# Substitutions in a minibinder against a DUF4347 domain

Our starting design is a 66-residue minibinder of strands and helices, modelled against a DUF4347 domain-containing protein from Enterobacterales.

Target: MILIVCTDDPELEHVASASMAQYQSVFKSSYKIFHSELRLLEQNENLFIISHGAFQGDNDRPVIGDKAQAFYVNGDTLYLNVKSIFPPGYTGNVYIDACESADSTEVLLSFAQTFYLELHADSPASKVFGLTGVSSGLIPLPDNTAWVNVSLENQ

Starting design: MAEVLVKAKYADIFREELAKHLPRKLESYQEGDFVVFQFDPDITREVFPVVEKYLEEVERVRAAAQ

A model of the two together, with the target as the first chain:
């Protein structure tokens, strides 16, 4: 499942449609977080979150949001808003295709890490992946080495 | 703590939409070009629909400013 975390964004909609056209069996379906009725994930179905990643404010908050920079959310706010799509005993993985979504400092958790900590409480078998630096083009497949497994930092 | 960041110049639009849907004011502070709204995670599903209405109004204001 692809989940677009933005309102009307032609760039992200193109990324979603191009990724589905090339790898339908990997992504299956695409939804916008606004204006869509989200279906339940299958037990082992991967979730691909696409958005515009950033650090915002004077404290470099790791957030995702819209391209026009009118709106941003942190990782725990996103999870809590969409947590109802995760079935009991969910075992799939979450891939956050947003710039800098796996970028952290010694004192700040990444966006992907904050999402993981919330998800892990409900779905302990699931893993979360983010990207360091730039995100562009098609959604990277699960075997792409660009994915950083932020779940390993919780050992 | 759940957080939503809105552009400071549109923050009053977001406050007006929040007042329509929530019984109390959320804590907020300005940080650079953004206002950070903080709230109890338990109300996230009540706040997130307000974000949608806010973004619709921002787009209306931007279009009118041409």
């Amino acid at each position: 499942m692809i989940l677009i975390v933005c309102t009307d964004d032609p760039e992200l909609e193109h990324v979603a449609s191009a990724s589905m056209a090339q790898y339908q069996s990997v992504f299956k379906s695409s939804y916008k977080i606004f204006h869509s009725e989200l279906r339940l994930l299958e037990q082992n179905e991967n979730l691909f979150i696409i958005s515009h990643g950033a650090f915002q404010g004077d404290n470099d908050r790791p957030v995702i949001g819209d391209k026009a920079q009118a709106f941003y959310v942190n990782g725990d706010t996103l999870y809590l808003n969409v947590k109802s799509i995760f079935p009991p005993g969910y075992t799939g993985n979450v891939y956050i295709d947003a710039c800098e979504s796996a970028d952290s400092t010694e004192v700040l958790l990444s966006f992907a890490q904050t999402f993981y900590l919330e998800l892990h409480a409900d779905s302990p078998a699931s893993k979360v992946f983010g990207l360091t630096g730039v995100s562009s083009g098609l959604i990277p497949l699960p075997d792409n080495t660009a994915w950083v497994n932020v779940s390993l930092e919780n050992q | 703590m759940a957080e939503v960041l809105v552009k400071a110049k549109y923050a009053d639009i977001f406050r007006e939409e929040l007042a329509k849907h929530l019984p109390r004011k959320l804590e907020s502070y300005q940080e650079g070009d953004f206002v950070v709204f903080q709230f109890d995670p338990d109300i996230t599903r009540e706040v997130f629909p307000v974000v949608e209405k806010y973004l619709e109004e921002v787009e209306r204001v931007r279009a009118a400013a041409q």

The binder's first strand pairs with the target's backbone at Ala70 and Tyr72, while binder Glu3, Tyr29 and Glu31 gather around target Arg61. Its second helix lies across target Phe34, Phe71, Leu80 and Asn81.

Every structure and binding outcome here comes from computation, and none has been measured. Each step alters the binder and is compared with the parent, the best design up to that point.

## Step 1: Leu5→Gln/Lys7→Ser/Phe34→Asp

Suppose we introduce Leu5→Gln/Lys7→Ser/Phe34→Asp. What happens to binding?

Result: It is predicted to weaken.

In the parent, Leu5 and Lys7 make the strand pairing, Leu5 leans on target Arg61, and binder Phe34 covers target Gln56, Gln69 and Tyr72. The variant has no reliable placement, perhaps because polar groups replace two hydrophobic ones.

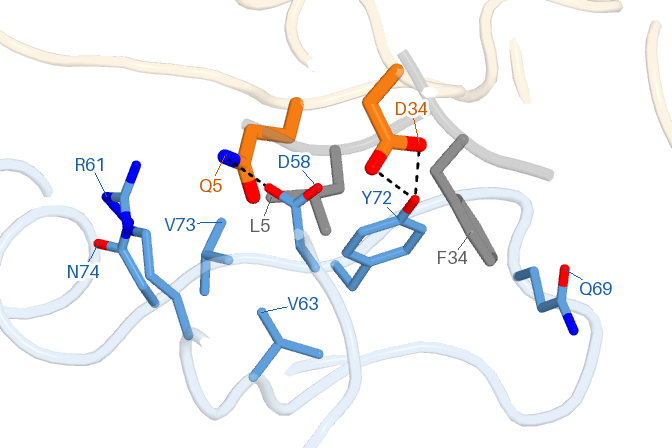
Leu5→Gln and Phe34→Asp near target Arg61, Gln69 and Tyr72, with old side chains gray, new ones orange and target residues blue. Each close-up shows one of several predicted models, with close polar atoms joined by dashes; a bond that most other predictions lack is treated as absent in the text.

## Step 2: Glu31→Leu/Arg45→Lys

Is binding preserved, improved or reduced following Glu31→Leu/Arg45→Lys?

Result: Reduced, in the prediction.

Glu31, on the second strand, forms a salt bridge with target Arg61 and a hydrogen bond with Asn59. Helical Arg45 bonds to the backbone of target Asn81. Leucine cannot supply the salt bridge, which may explain the uncertain docking.

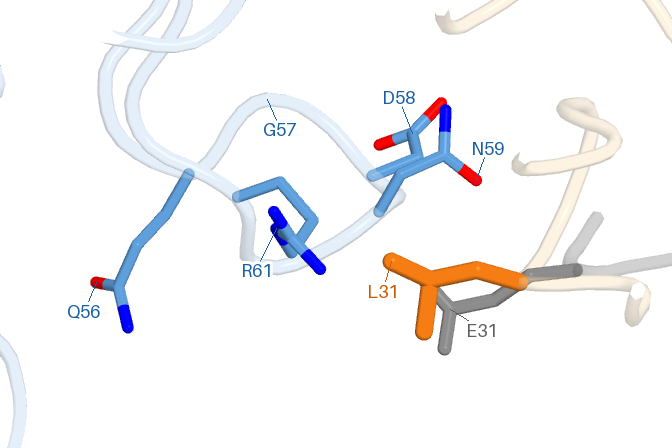
Glu31→Leu beside target Asn59 and Arg61.

## Step 3: Glu3→Gln/Val36→Gln

Does the Glu3→Gln/Val36→Gln variant hold the target more tightly?

Result: Seemingly not; its modelled grip loosens.

Glutamine keeps Glu3's shape but lacks the charge that pairs with target Arg61, which Val36 only grazes. No clear pose emerges, plausibly for want of that charge.

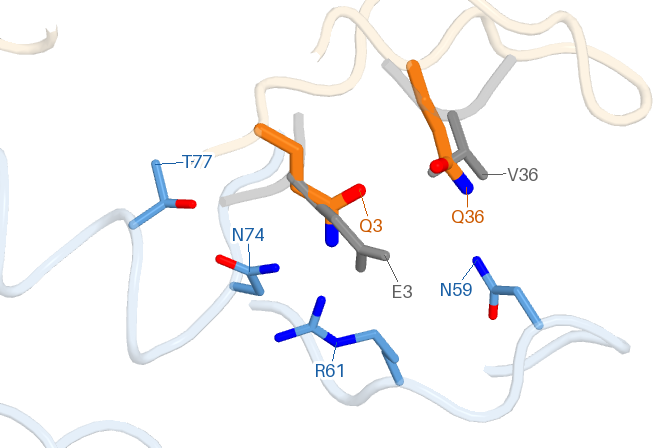
Glu3→Gln and Val36→Gln around target Arg61 and Asn74.

## Step 4: Leu5→Met/Arg45→Glu/Tyr54→Arg

Should Leu5→Met/Arg45→Glu/Tyr54→Arg bind worse than the parent?

Result: Yes, it is expected to bind worse.

These substitutions disturb the paired strand and both helical hydrogen bonds to the backbone at target Asn81 and Ala70. With the placement unresolved, we cannot apportion blame.

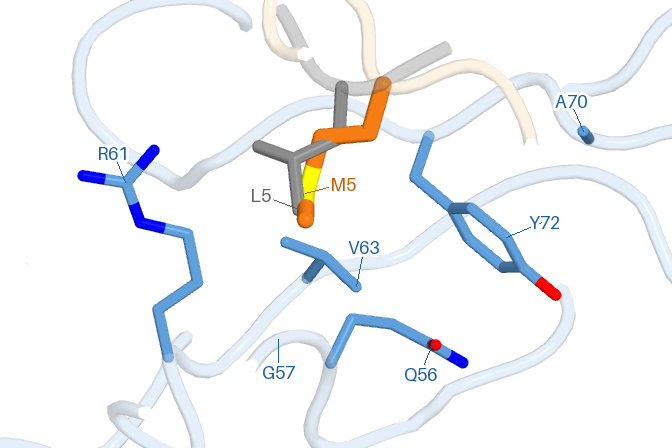
Leu5→Met near target Arg61 and Tyr72.

## Step 5: Ala2→Glu/Tyr54→Leu

Suppose we make Ala2→Glu/Tyr54→Leu. How does binding respond?

Result: Little change is predicted, and the parent stays.

Glu2 keeps alanine's contact with target Thr77 and reaches Leu80, but approaches the like-charged Asp76. Leu54 gives up tyrosine's hold on target Ala70, which binder Lys7 now rests against. Gains and losses may cancel.

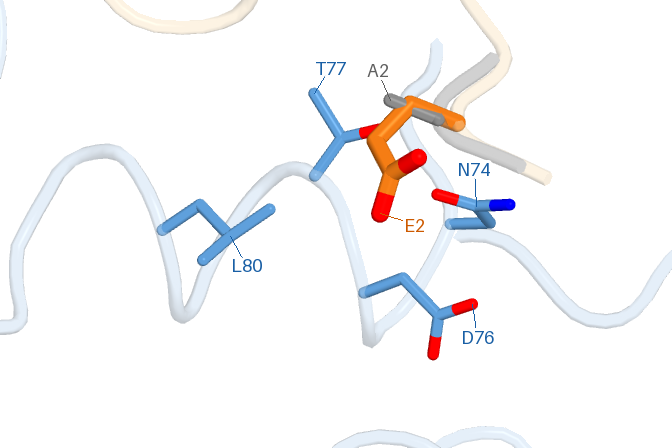
Ala2→Glu near target Asp76, Thr77 and Leu80.

## Step 6: Thr44→Val/Glu52→Asp

Does Thr44→Val/Glu52→Asp preserve, improve or reduce binding?

Result: Predicted binding improves greatly, and this becomes the parent.

Both positions lie on the second helix. Val44 meets target Leu80 and Asn81 as threonine does, but a methyl replaces the hydroxyl, probably suiting the leucine better. The shorter Asp52 still touches target Phe34 and hydrogen-bonds to His35. Contacts change little, and either substitution could be responsible.

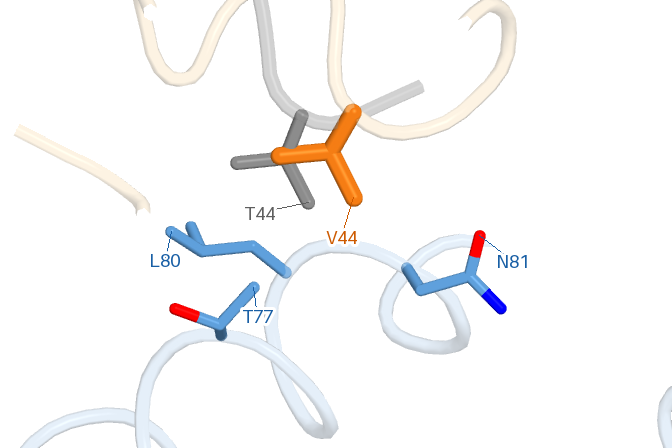
Thr44→Val against target Leu80 and Asn81.

## Step 7: Glu3→Asp/Tyr10→Leu/Tyr54→Leu

Does Glu3→Asp/Tyr10→Leu/Tyr54→Leu grip more tightly?

Result: Seemingly not; the predicted grip loosens sharply.

Both tyrosines, one on each helix, lie against target Ala70, and aspartate shortens the acid facing Arg61. The model finds no dependable pose. Leu54 is tolerated in step 5, so suspicion leans toward the other substitutions or the combination.

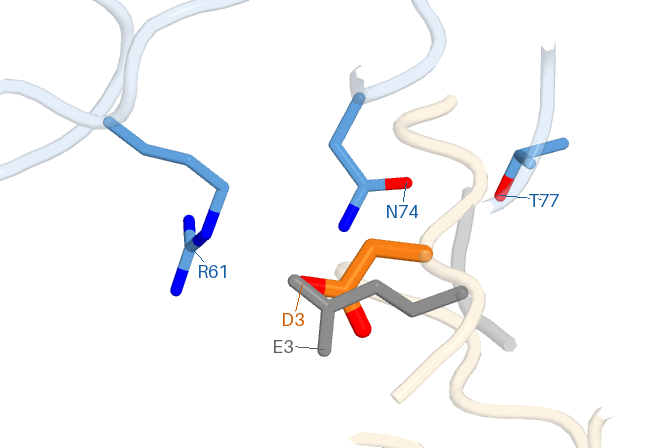
Glu3→Asp near target Arg61, Asn74 and Thr77.

## Step 8: Ala2→Leu/Arg62→Gln

Should we expect Ala2→Leu/Arg62→Gln to bind worse?

Result: Yes, much worse by prediction.

Ala2 touches target Thr77, and Arg62, late in the second helix, touches Ala68. The variant's position becomes uncertain, which these modest contacts do not readily explain.

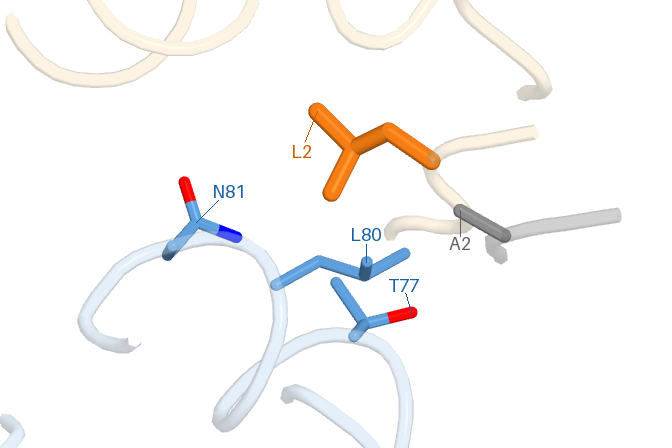
Ala2→Leu beside target Thr77 and Leu80.

## Step 9: Ala2→Lys/Glu31→Arg/Arg45→Lys

Suppose the binder carries Ala2→Lys/Glu31→Arg/Arg45→Lys. What follows?

Result: Binding is expected to weaken greatly.

Lys2 gains salt bridges to target Asp76 and Glu118, and Lys45 retains the backbone bond to Asn81. Arg31 pairs with target Asp60 but puts positive charge beside Arg61, formerly its position's partner. That reversal may outweigh the new bridges.

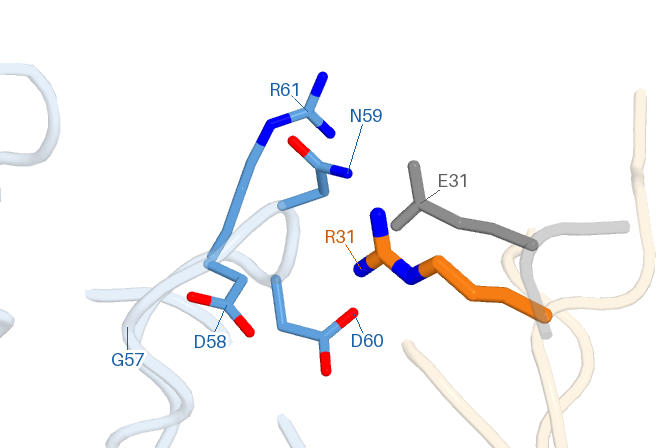
Glu31→Arg near target Asp60 and Arg61.

## Step 10: Val6→Ile/Phe34→Tyr

Is binding preserved, improved or reduced with Val6→Ile/Phe34→Tyr?

Result: Preserved, as modelled; the parent stays.

Like valine, Ile6 only skims target Ala70 and Phe71. Tyr34, on the third strand, keeps the ring's contacts with target Gln56 and Tyr72 and adds a hydrogen bond to the Gln69 backbone, without evident benefit.

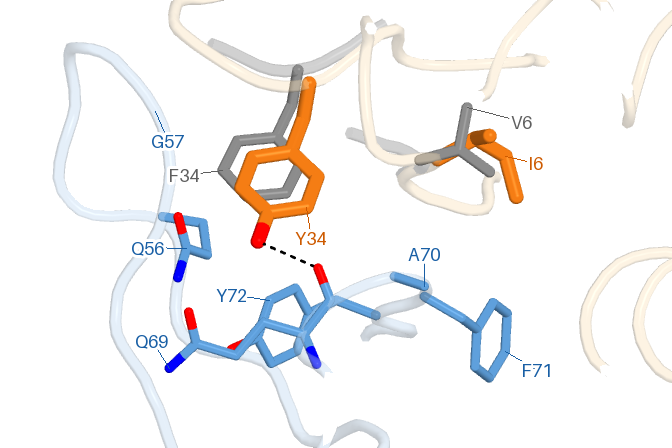
Phe34→Tyr and Val6→Ile around target Gln69, Phe71 and Tyr72.

## Step 11: Glu3→Asp/Leu55→Ala

Does Glu3→Asp/Leu55→Ala hold on more firmly?

Result: Seemingly not; its computed hold is far weaker.

Asp3 still bridges to target Arg61, although binder Glu31 slips off target Gly57 and Asp58. Leu55 lightly brushes target Phe34 and Phe71, whereas Ala55 touches Thr7. Lost hydrophobic bulk or a shifted acid cluster could be the cost.

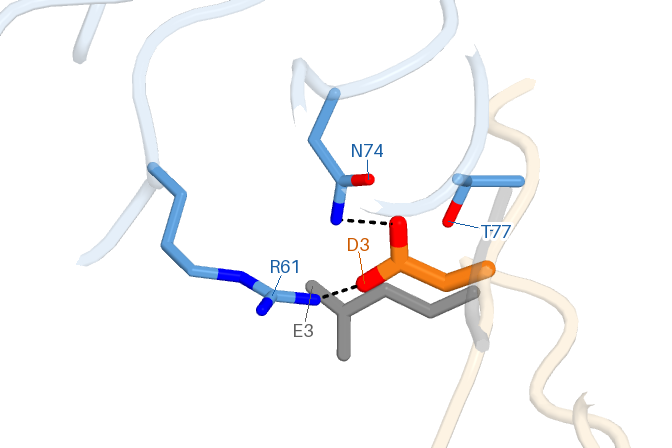
Glu3→Asp with target Arg61 and Asn74.

## Step 12: Val4→Met/Val44→Ser

Should Val4→Met/Val44→Ser fall below the parent?

Result: Yes, its predicted binding is far worse.

The valines sit against target Phe71 and Leu80, respectively. Methionine is longer and serine is small and polar, so either may spoil a close hydrophobic fit. No convincing complex forms.

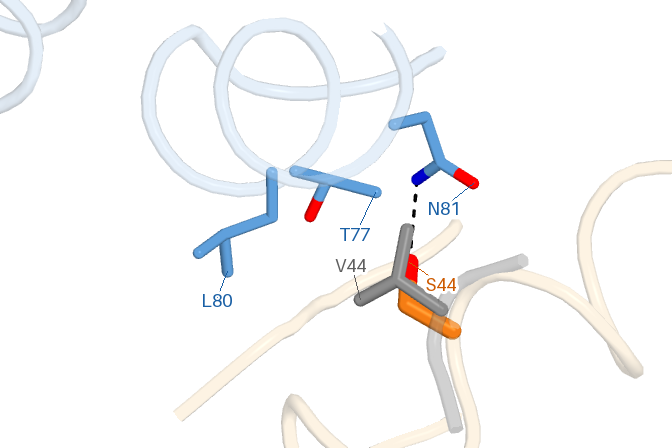
Val44→Ser facing target Leu80 and Asn81.

## Step 13: Glu3→Asp/Phe34→Tyr/Arg45→Glu

Suppose we try Glu3→Asp/Phe34→Tyr/Arg45→Glu. What happens?

Result: A large loss of binding is predicted.

The docking is unsettled. Tyr34 is tolerated in step 10, which points toward the shortened acid at target Arg61, or toward Glu45, which cannot donate arginine's hydrogen bond to the target's Asn81 backbone.

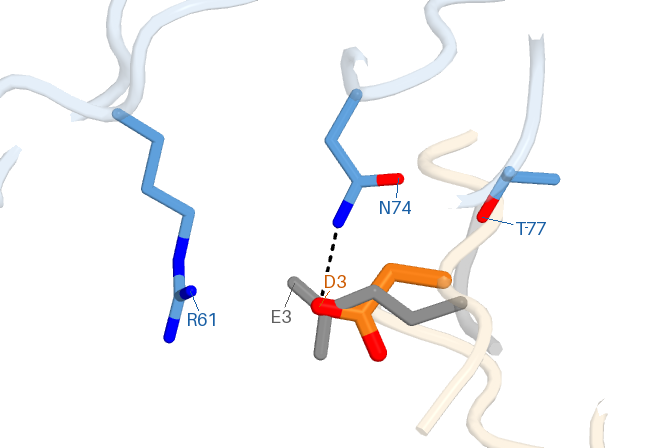
Glu3→Asp beside target Arg61 and Thr77.

## Step 14: Val6→Ile/Phe34→Leu/Phe48→Asn

Is binding preserved, improved or reduced after Val6→Ile/Phe34→Leu/Phe48→Asn?

Result: Improved, in the model, and all three substitutions carry forward.

Helical Asn48 gives up the ring's contact with target Ile33, keeps Phe34 and hydrogen-bonds to Asn81. Binder Arg45 adds bonds to target Asn81 and the Ser36 backbone. Leu34 stays on target Tyr72 and trades Gln56 for Asp58, while Ile6 remains marginal. The polar network may help, though no substitution is isolated.

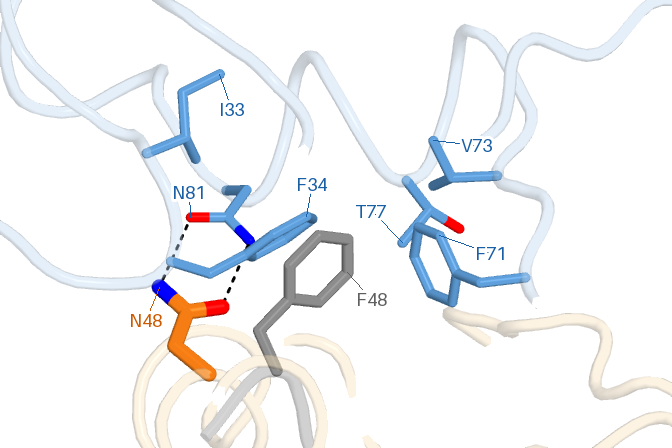
Phe48→Asn between target Phe34 and Asn81.

## Step 15: Glu31→Leu/Val36→Glu/Val58→Phe

Does Glu31→Leu/Val36→Glu/Val58→Phe tighten the grip?

Result: Seemingly not; the modelled grip is much looser.

Leu31 removes a salt bridge to target Arg61, and an acid at nearby position 36 does not rescue the variant. Phe58 may also crowd target Ala70, where valine fits. The pose is too uncertain to tell.

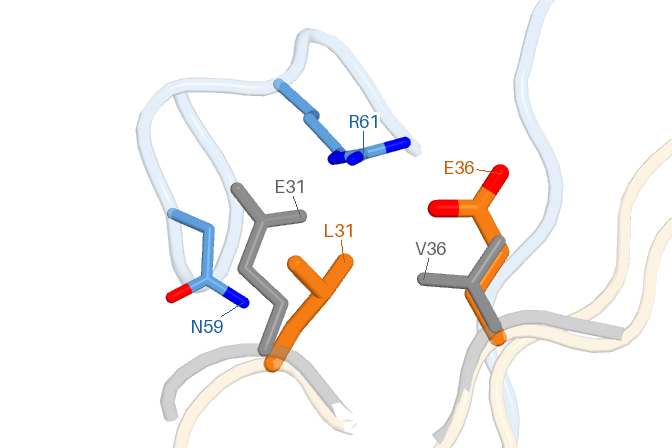
Glu31→Leu and Val36→Glu near target Asn59 and Arg61, with the variant laid onto the parent's pose.

## Step 16: Asn48→Phe/Asp52→Glu

Should Asn48→Phe/Asp52→Glu bind worse than the parent?

Result: Yes, far worse, according to the prediction.

Both positions revert to their starting residues. Phe48 spreads over target Phe34, Phe71 and Thr77 but cannot hydrogen-bond to Asn81. Glu52 loses aspartate's bonds to target Thr7 and His35. Well-placed polar groups appear to matter more here than added bulk.

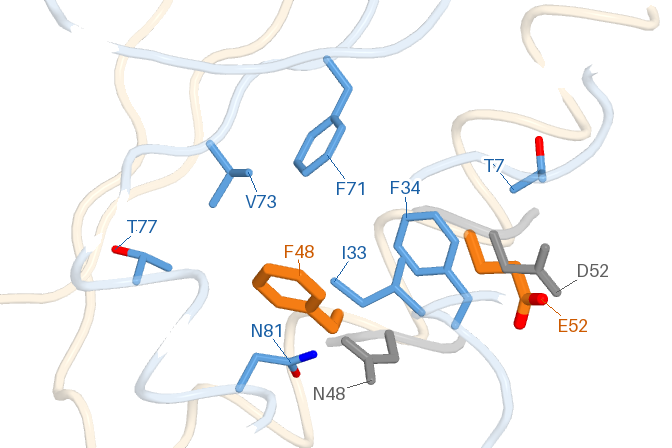
Asn48→Phe and Asp52→Glu near target Thr7, Phe34 and Asn81.

## Step 17: Tyr29→Phe/Asp33→Ile/Leu34→Glu

Suppose we introduce Tyr29→Phe/Asp33→Ile/Leu34→Glu. How does binding fare?

Result: It is expected to drop steeply.

Ile33 removes a loop charge near target Asp58, but Glu34 puts another acid where leucine touches Asp58 and Tyr72. Phe29 lacks the hydroxyl that bonds to target Arg61. Either cost could explain the absence of a trustworthy pose.

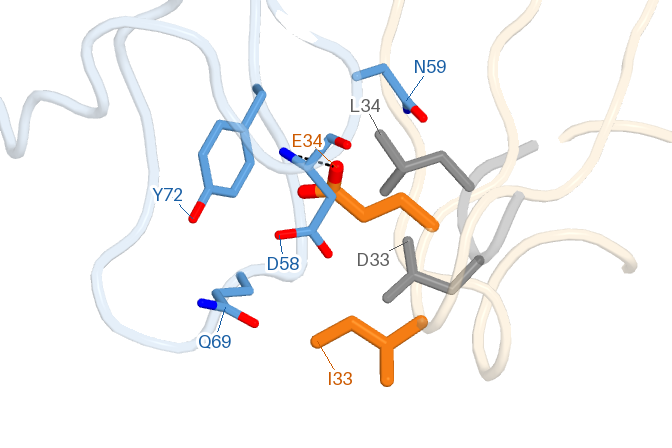
Leu34→Glu and Asp33→Ile near target Asp58 and Tyr72.

## Step 18: Glu3→Leu/Leu5→Val/Arg45→Asp

Is binding preserved, improved or reduced by Glu3→Leu/Leu5→Val/Arg45→Asp?

Result: Greatly reduced, as computed.

Leu3 cannot bridge to target Arg61, Val5 offers Tyr72 less surface, and Asp45 cannot donate arginine's bonds to Ser36 and Asn81. Any of these might leave the binder without a defined position.

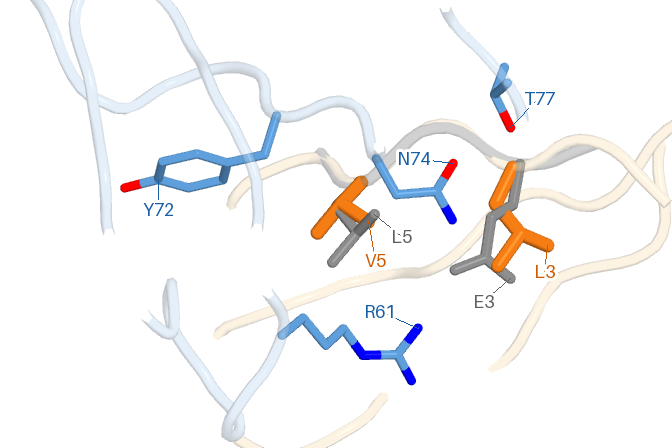
Glu3→Leu and Leu5→Val near target Arg61 and Tyr72, with the variant superimposed on the parent's pose.

## The final design

The best design comes from step 14 and carries Val6→Ile/Phe34→Leu/Thr44→Val/Phe48→Asn/Glu52→Asp. Its interface is confidently modelled, and it is predicted to bind far better than the start.

Final design: MAEVLIKAKYADIFREELAKHLPRKLESYQEGDLVVFQFDPDIVREVNPVVDKYLEEVERVRAAAQ

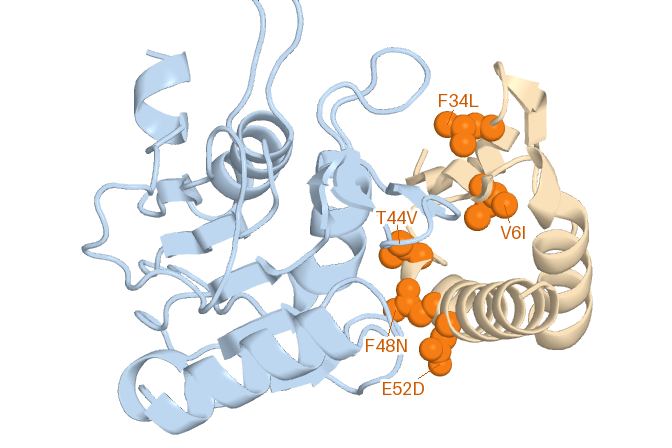
The final complex, with the target pale blue, the binder pale orange and side chains that differ from the start as orange spheres.

## What this target wants

Because substitutions always come in groups, these preferences are inferences. The predictions favor a first strand paired with target Ala70 and Tyr72, with binder Val4 against target Phe71 and Leu5 against Tyr72. Around target Arg61, they favor glutamates at binder positions 3 and 31 and the hydroxyl of Tyr29. Binder position 34 suits leucine or an aromatic ring against target Tyr72.

Along the second helix, they favor compact, hydrophobic Val44 at target Leu80, hydrogen-bonding Arg45 and Asn48 at Asn81, short acidic Asp52 at Thr7 and His35, and hydrophobic Val51 and Leu55 near Phe71.

They disfavor shortening or neutralizing binder Glu3, neutralizing or reversing Glu31, placing acids at 34 or 45, and restoring Phe48 and Glu52 together. Extra salt bridges or a larger ring do not by themselves promise better predicted binding.